# Fitting a nanobody to a Hahella TIGR02444 family protein

The target, a TIGR02444 family protein from Hahella: MSDKWLTYVNENLFFAKLQLQWKDTSSTVAEKQCASRAALRFLQQAYVGFLNELAEQRRIKVKVETLADLEGQLEVESPEVISMKLAAAQSDSWLAQLLKQFGEISRPRKNETPQNENIIAATSAPYAMELAVMLESMQAFINEMREHSFEW

The starting nanobody: QVQLVESGGGLVQAGGSLRLSCAASRRGSIIYAMAWFRQAPGKEREFVAKIRWRGGSTTYGDSVKGRFTISRDKGKNTVYLQMDSLKPEDTAVYYCAAKAVSTDYRVGTITEYWGQGTQVTVSS

The site combined a target loop around V76 and E77, a helix running from P79 to A87, the loop around D92, and the stretch from E144 to the terminal W152. The nanobody's CDR2 met the first loop, CDR3 lay along the helix, and framework and CDR residues surrounded W152.

Every structure and binding outcome here came from computation, not experiment. Each trial changed the parent, meaning the best design so far. All changes were in the binder, and numbering is sequential along each chain rather than following an antibody scheme.

## The helix around P79

Trial 1 combined V101→A and G108→L in CDR3. V101 rested against the target's P79, I82 and S83, while G108 only grazed S83, F141, E144 and M145. Predicted affinity fell, and the variant could not be placed reliably. Alanine may have given up useful packing, or leucine may have crowded the interface; neither was tested alone.

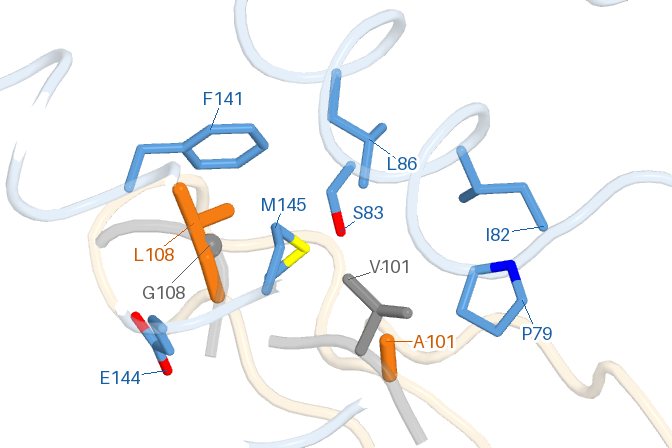
V101→A and G108→L near target P79, I82, S83 and M145, with old side chains gray, new ones orange and target residues blue. Dashes in these pictures mark polar contacts in a single prediction; the discussion ignores those that don't recur across predictions.

Trial 2 made Y32→R in CDR1, where the tyrosine lay against target P79. The variant was expected to be a weaker binder. No dependable pose emerged, but a flexible, charged side chain was plausibly a poor substitute for an aromatic ring beside proline.

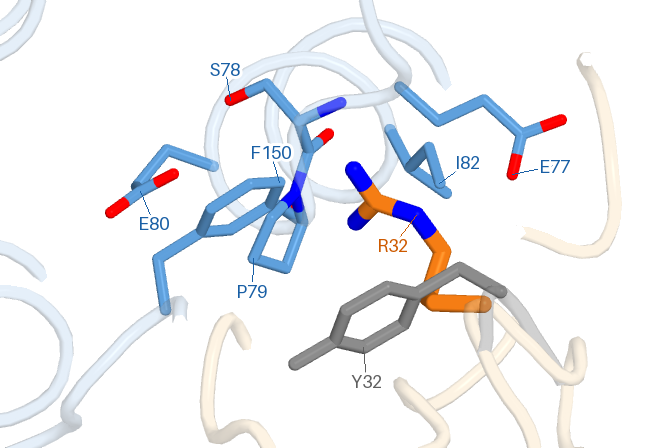
Y32→R, overlaid on the parent's pose, near target E77, P79, I82 and F150.

## The target's tail and the D92 loop

Trial 3 introduced K50→P in CDR2. The lysine formed a salt bridge with target E151 and leaned on W152. Predicted affinity rose sharply, and this became the parent. Proline made no consistent target contact, while binder R54 gained a hydrogen bond to the backbone of target L74. Burying the lysine may have cost more than its salt bridge repaid, or proline may have favorably shaped CDR2.

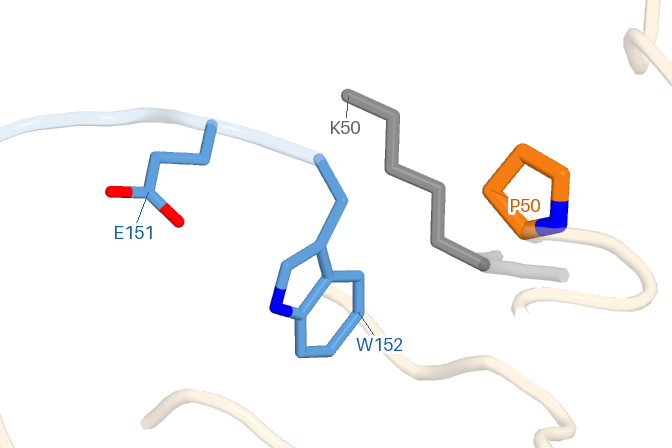
K50→P beside target E151 and W152.

Trial 4 paired K99→V with Y105→V in CDR3. K99 touched target W152, while Y105 covered L86, A87, Q90 and S93 and hydrogen-bonded to D92. Predicted affinity was far lower, with no trustworthy pose. Short valines probably could not reach the same partners, though the loss could not be divided between them.

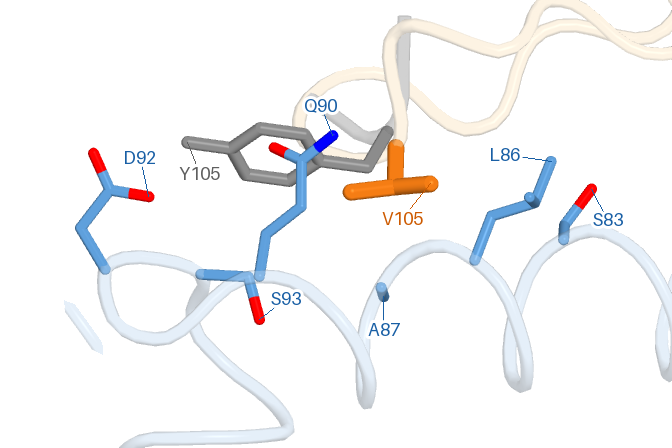
Y105→V among target L86, A87, Q90, D92 and S93.

## The edge of CDR1 and the face of CDR3

Trial 5 tried I31→Y in CDR1, at a position that only brushed target E77. The change was expected to hurt. Tyrosine stayed just as peripheral, and the neighboring Y32 picked up contact with E77, so the contacts did not explain the result.

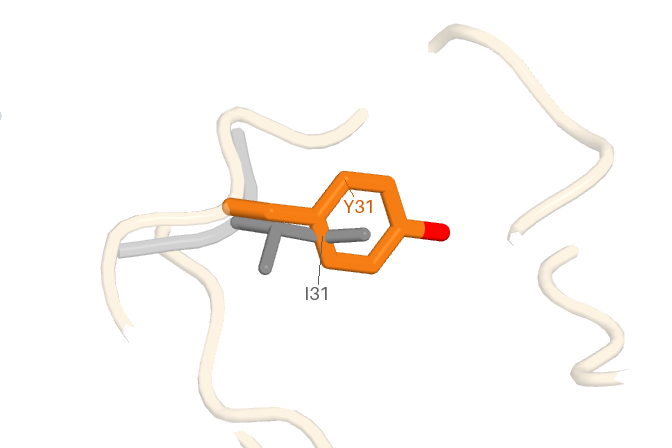
I31→Y, with no target residue close enough to be drawn.

In trial 6, I110→H replaced a CDR3 side chain nestled against target P79, M145 and H148. Predicted affinity fell. Histidine kept those partners, added F150 and hydrogen-bonded to S83, and other binder residues gained contacts with the tail. However, binder V101 lost P79 and S83, and Y105 lost L86. The extra polar contacts apparently did not repay the disturbed hydrophobic packing.

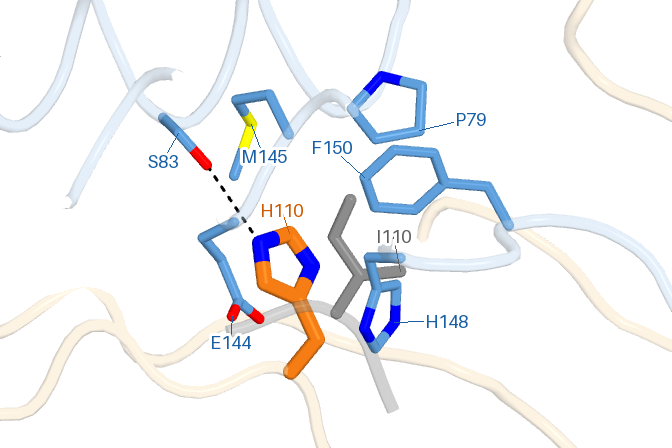
I110→H among target P79, S83, M145, H148 and F150.

Trial 7 made Y105→M, exchanging the ring that lay across target L86, A87, Q90 and S93 and bonded to D92. The result was expected to be a weaker binder. Methionine found no lasting partner, although binder T103 reached L86 and F47 reached W152. This patch seemed to prefer tyrosine's broad face and hydroxyl to a flexible hydrophobic chain.

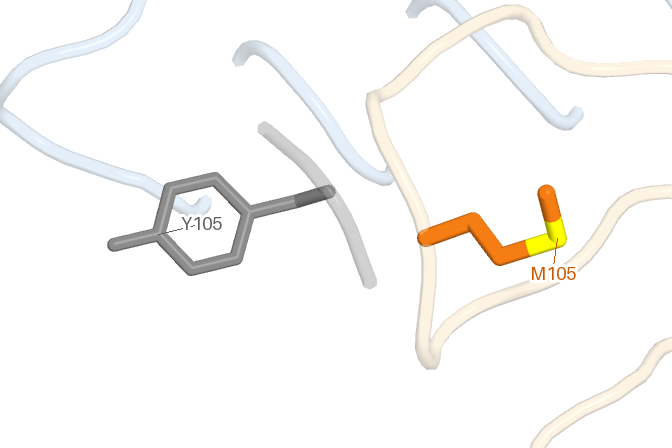
Y105→M, with the parent overlaid on the new pose and no target residue close enough to be drawn.

## Between the E77 loop and the tail

Trial 8 tested R52→Y in CDR2, where arginine made only glancing contact with target V76. Predicted affinity rose, and the change was carried forward alongside P50. Tyrosine settled against V76, probably offering the valine a better nonpolar surface. Elsewhere in the binder, Y32 gained contact with E77, F47 met W152, and R54 formed a backbone-to-backbone hydrogen bond with E77.

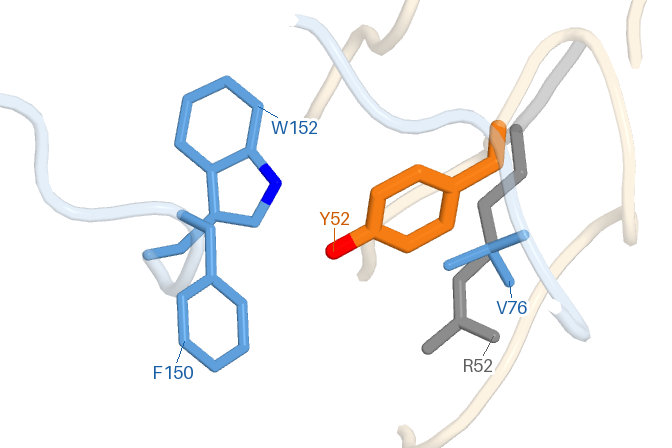
R52→Y near target V76, F150 and W152.

Trial 9 combined Y32→F and K99→R. Y32 touched target E77, P79 and I82 and hydrogen-bonded to H148; K99 lay against W152 and bonded to the backbones of S149 and E151. Together the changes were expected to hurt. Phenylalanine kept the packing but lost the H148 bond, arginine traded E151's backbone for F150's, and binder R54 lost its backbone bond to E77. Either the missing hydroxyl or the bulkier charged group could have been responsible.

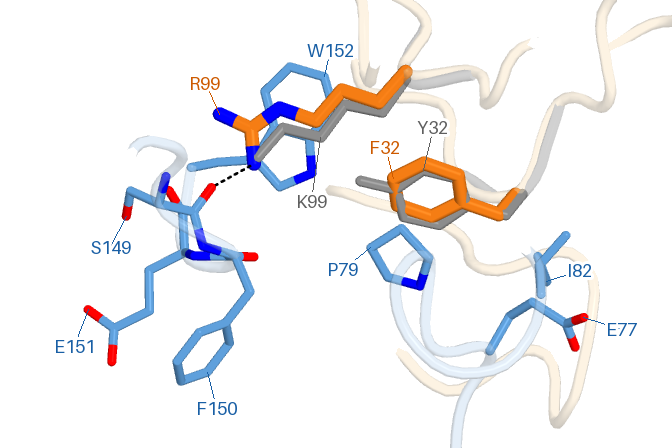
Y32→F and K99→R near target E77, P79, I82 and S149 through W152.

Trial 10 made R54→I in CDR2. Arginine ran alongside target L74 and E77 and hydrogen-bonded to the backbones of E71, L74 and E77. Predicted affinity was lower. Isoleucine preserved the E77 interactions but lost E71 and L74, suggesting that arginine's reach and polar tip were useful in this parent.

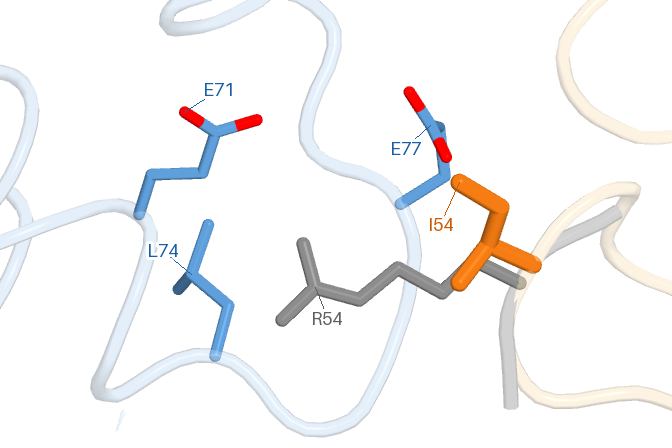
R54→I beside target E71, L74 and E77.

## CDR3 beside D92 and M145

Trial 11 introduced R106→N at a CDR3 residue that formed a salt bridge with target D92. Predicted affinity fell. Asparagine merely skimmed S93, W94 and F141, and being short and neutral, it probably could not make up for the lost charge pairing.

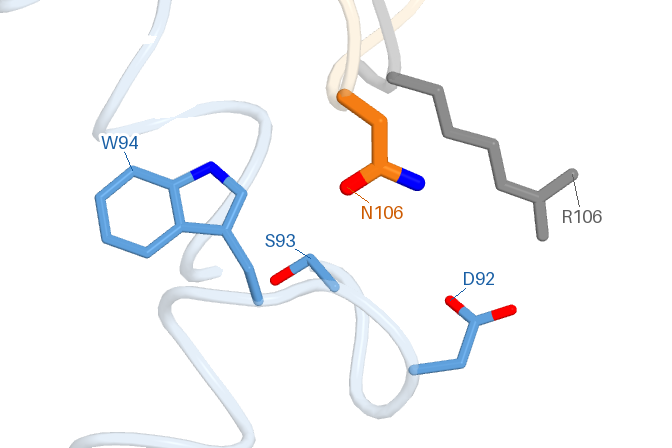
R106→N near target D92, S93 and W94.

Trial 12 tried I110→S, at the isoleucine touching target P79, M145 and H148. This variant was expected to be a weaker binder. Residue 110 now contacted F150 and made a backbone hydrogen bond to H148, but left P79 and M145. Binder V101 also lost S83, and R54 its backbone bond to E77. As with histidine, a polar residue seemed less suited to this largely hydrophobic spot.

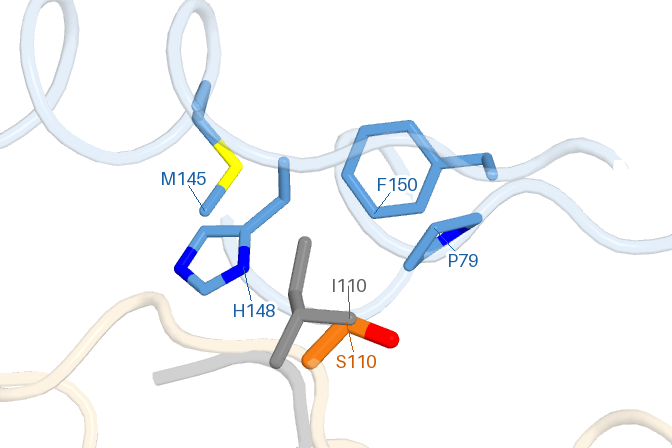
I110→S among target P79, M145, H148 and F150.

## The W152 pocket and CDR2

Trial 13 paired Y52→L in CDR2 with A97→W in CDR3. The old residues rested on target V76 and W152, respectively. Predicted affinity fell steeply, and no reliable pose was found. A tryptophan at 97 may have taken the space W152 needed, though losing the ring at 52 could also have contributed.

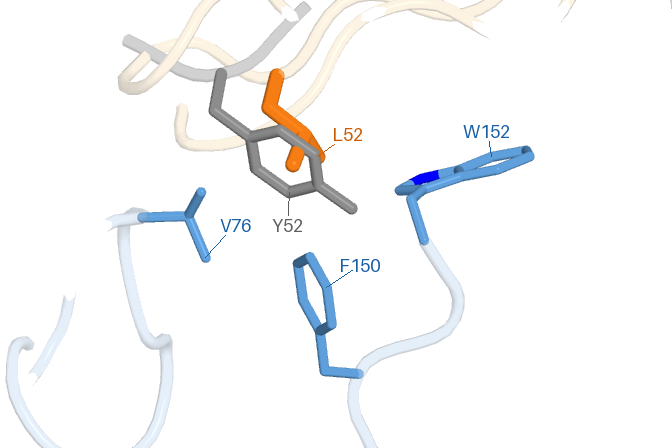
Y52→L near target V76, F150 and W152.

Trial 14 made K99→G, at the lysine that flanked target W152 and bonded to the backbones of S149 and E151. The change was expected to hurt badly, and the complex could not be modelled with confidence. The lysine probably pinned the target's tail in place, and glycine may also have loosened CDR3.

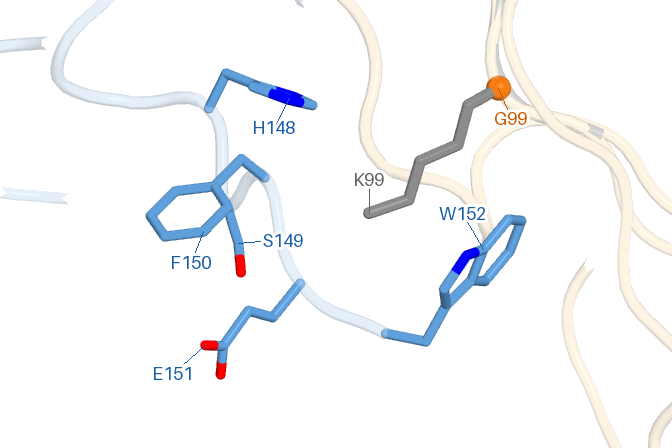
K99→G, overlaid on the parent's pose, beside target H148 through W152.

Trial 15 combined A33→L in CDR1 with G55→S in CDR2. A33 touched target W152, while G55 barely reached E75 and V76. Predicted affinity was higher, and both changes entered the parent. Leucine contacted E151 as well as W152, and serine hydrogen-bonded to E77 through backbone and side chain. Binder Y32 gained a bond to F150's backbone, and Y52 bonded to E151 and met E77. Meanwhile Y32 left E77, and R54 released E71 and L74. Fuller packing at the tail, a better hold on E77, or both may have produced the gain.

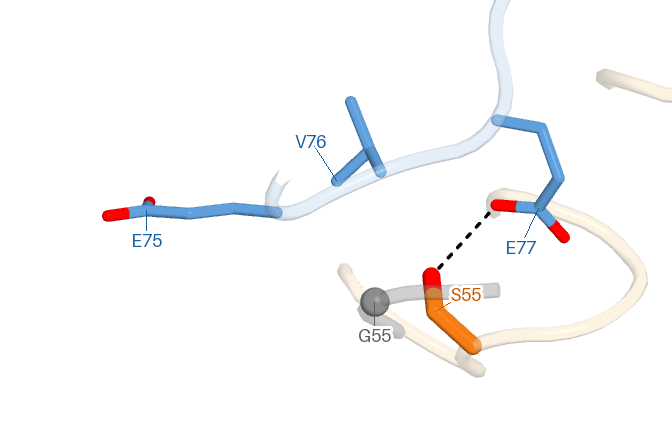
G55→S beside target E75, V76 and E77.

## The rim at D92

Trial 16 tested R106→K. In this parent, the arginine no longer held any consistent target contact. Predicted affinity was essentially unchanged, and the parent was kept. Lysine only grazed target D92, so exchanging one loosely engaged positive residue for another probably mattered little.

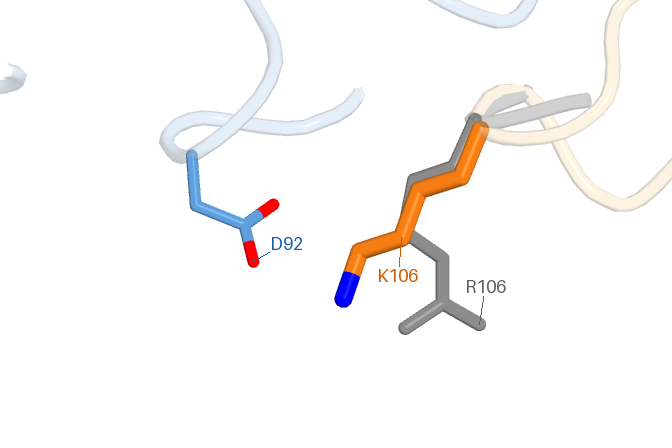
R106→K near target D92.

## Around F150, W152 and E77

Trial 17 made Y32→I. The tyrosine now sat against target P79 and F150 and hydrogen-bonded to F150's backbone. The variant was expected to be a much weaker binder. Isoleucine touched E77, P79 and I82 but not F150, and binder L33 and Y52 both lost E151, although I110 gained E80. Tyrosine seemed to link the helix to the tail in a way that hydrophobic bulk alone could not.

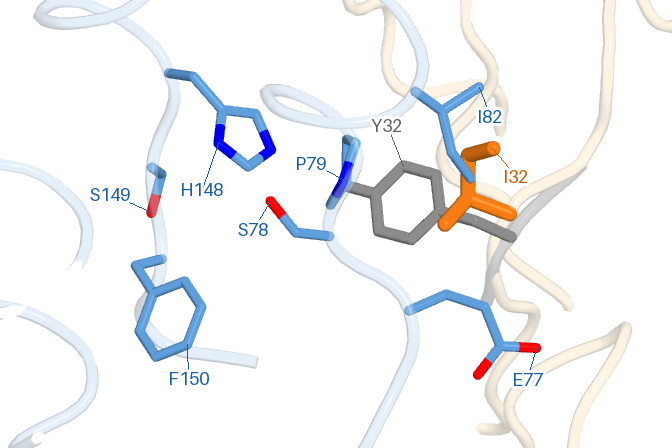
Y32→I among target E77, P79, I82 and F150.

Trial 18 combined W53→Y in CDR2 with A97→L. W53 made a backbone hydrogen bond to target E77, and A97 sat against W152. Predicted affinity was far lower. Tyrosine scarcely contacted E77, while leucine still touched W152. Binder P50 gained W152 and R106 regained its D92 salt bridge, but Y32 and E112 lost their bonds to F150 and W152, and L33 lost E151. Leucine may have nudged the tail out of position, though its effect was not separated from that of W53→Y.

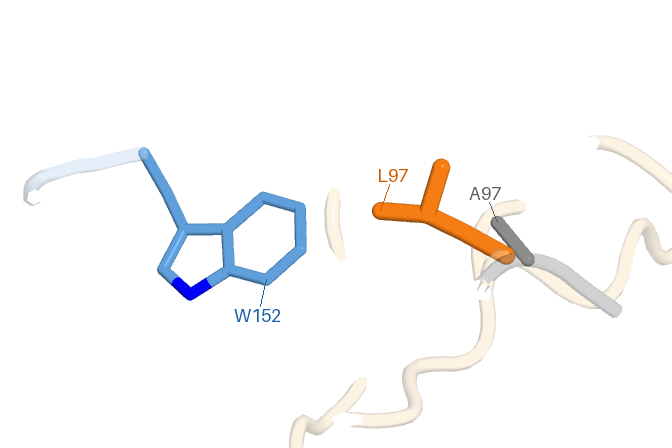
A97→L beside target W152.

## What this target wants

The best design came from trial 15 and carried A33→L, K50→P, R52→Y and G55→S. Its predicted affinity was far higher than the starting nanobody's, and its interface was modelled with confidence.

The final sequence: QVQLVESGGGLVQAGGSLRLSCAASRRGSIIYLMAWFRQAPGKEREFVAPIYWRSGSTTYGDSVKGRFTISRDKGKNTVYLQMDSLKPEDTAVYYCAAKAVSTDYRVGTITEYWGQGTQVTVSS

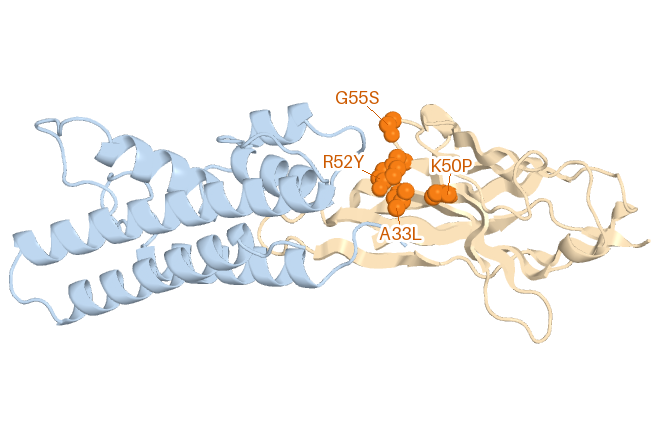
The final complex, with the target pale blue, the binder pale orange and side chains that differ from the start as orange spheres.

The predictions favored a roomy pocket for the target's W152, lined by binder L33, A35, F37, F47 and A97, with K99 and E112 hydrogen-bonding to the tail. At binder position 50 they strongly preferred proline to lysine, despite the lost salt bridge. Tyrosines served well where packing and hydrogen bonding came together: Y32 between target P79 and F150, Y52 between V76 and E151, and Y105 between L86 and D92.

Along the target's helices, the predictions favored keeping the binder's hydrophobic V101 and I110. At target E77, they favored a CDR2 that offered backbone hydrogen bonds from positions 53 to 55, with a serine hydroxyl in support. Binder position 106 accepted arginine or lysine.

They argued against polar residues at 110, isoleucine at 54, stripping the side chain from 99, and nonaromatic replacements for the interface tyrosines. Bulk at 97 also looked risky, although it was only tried alongside other changes.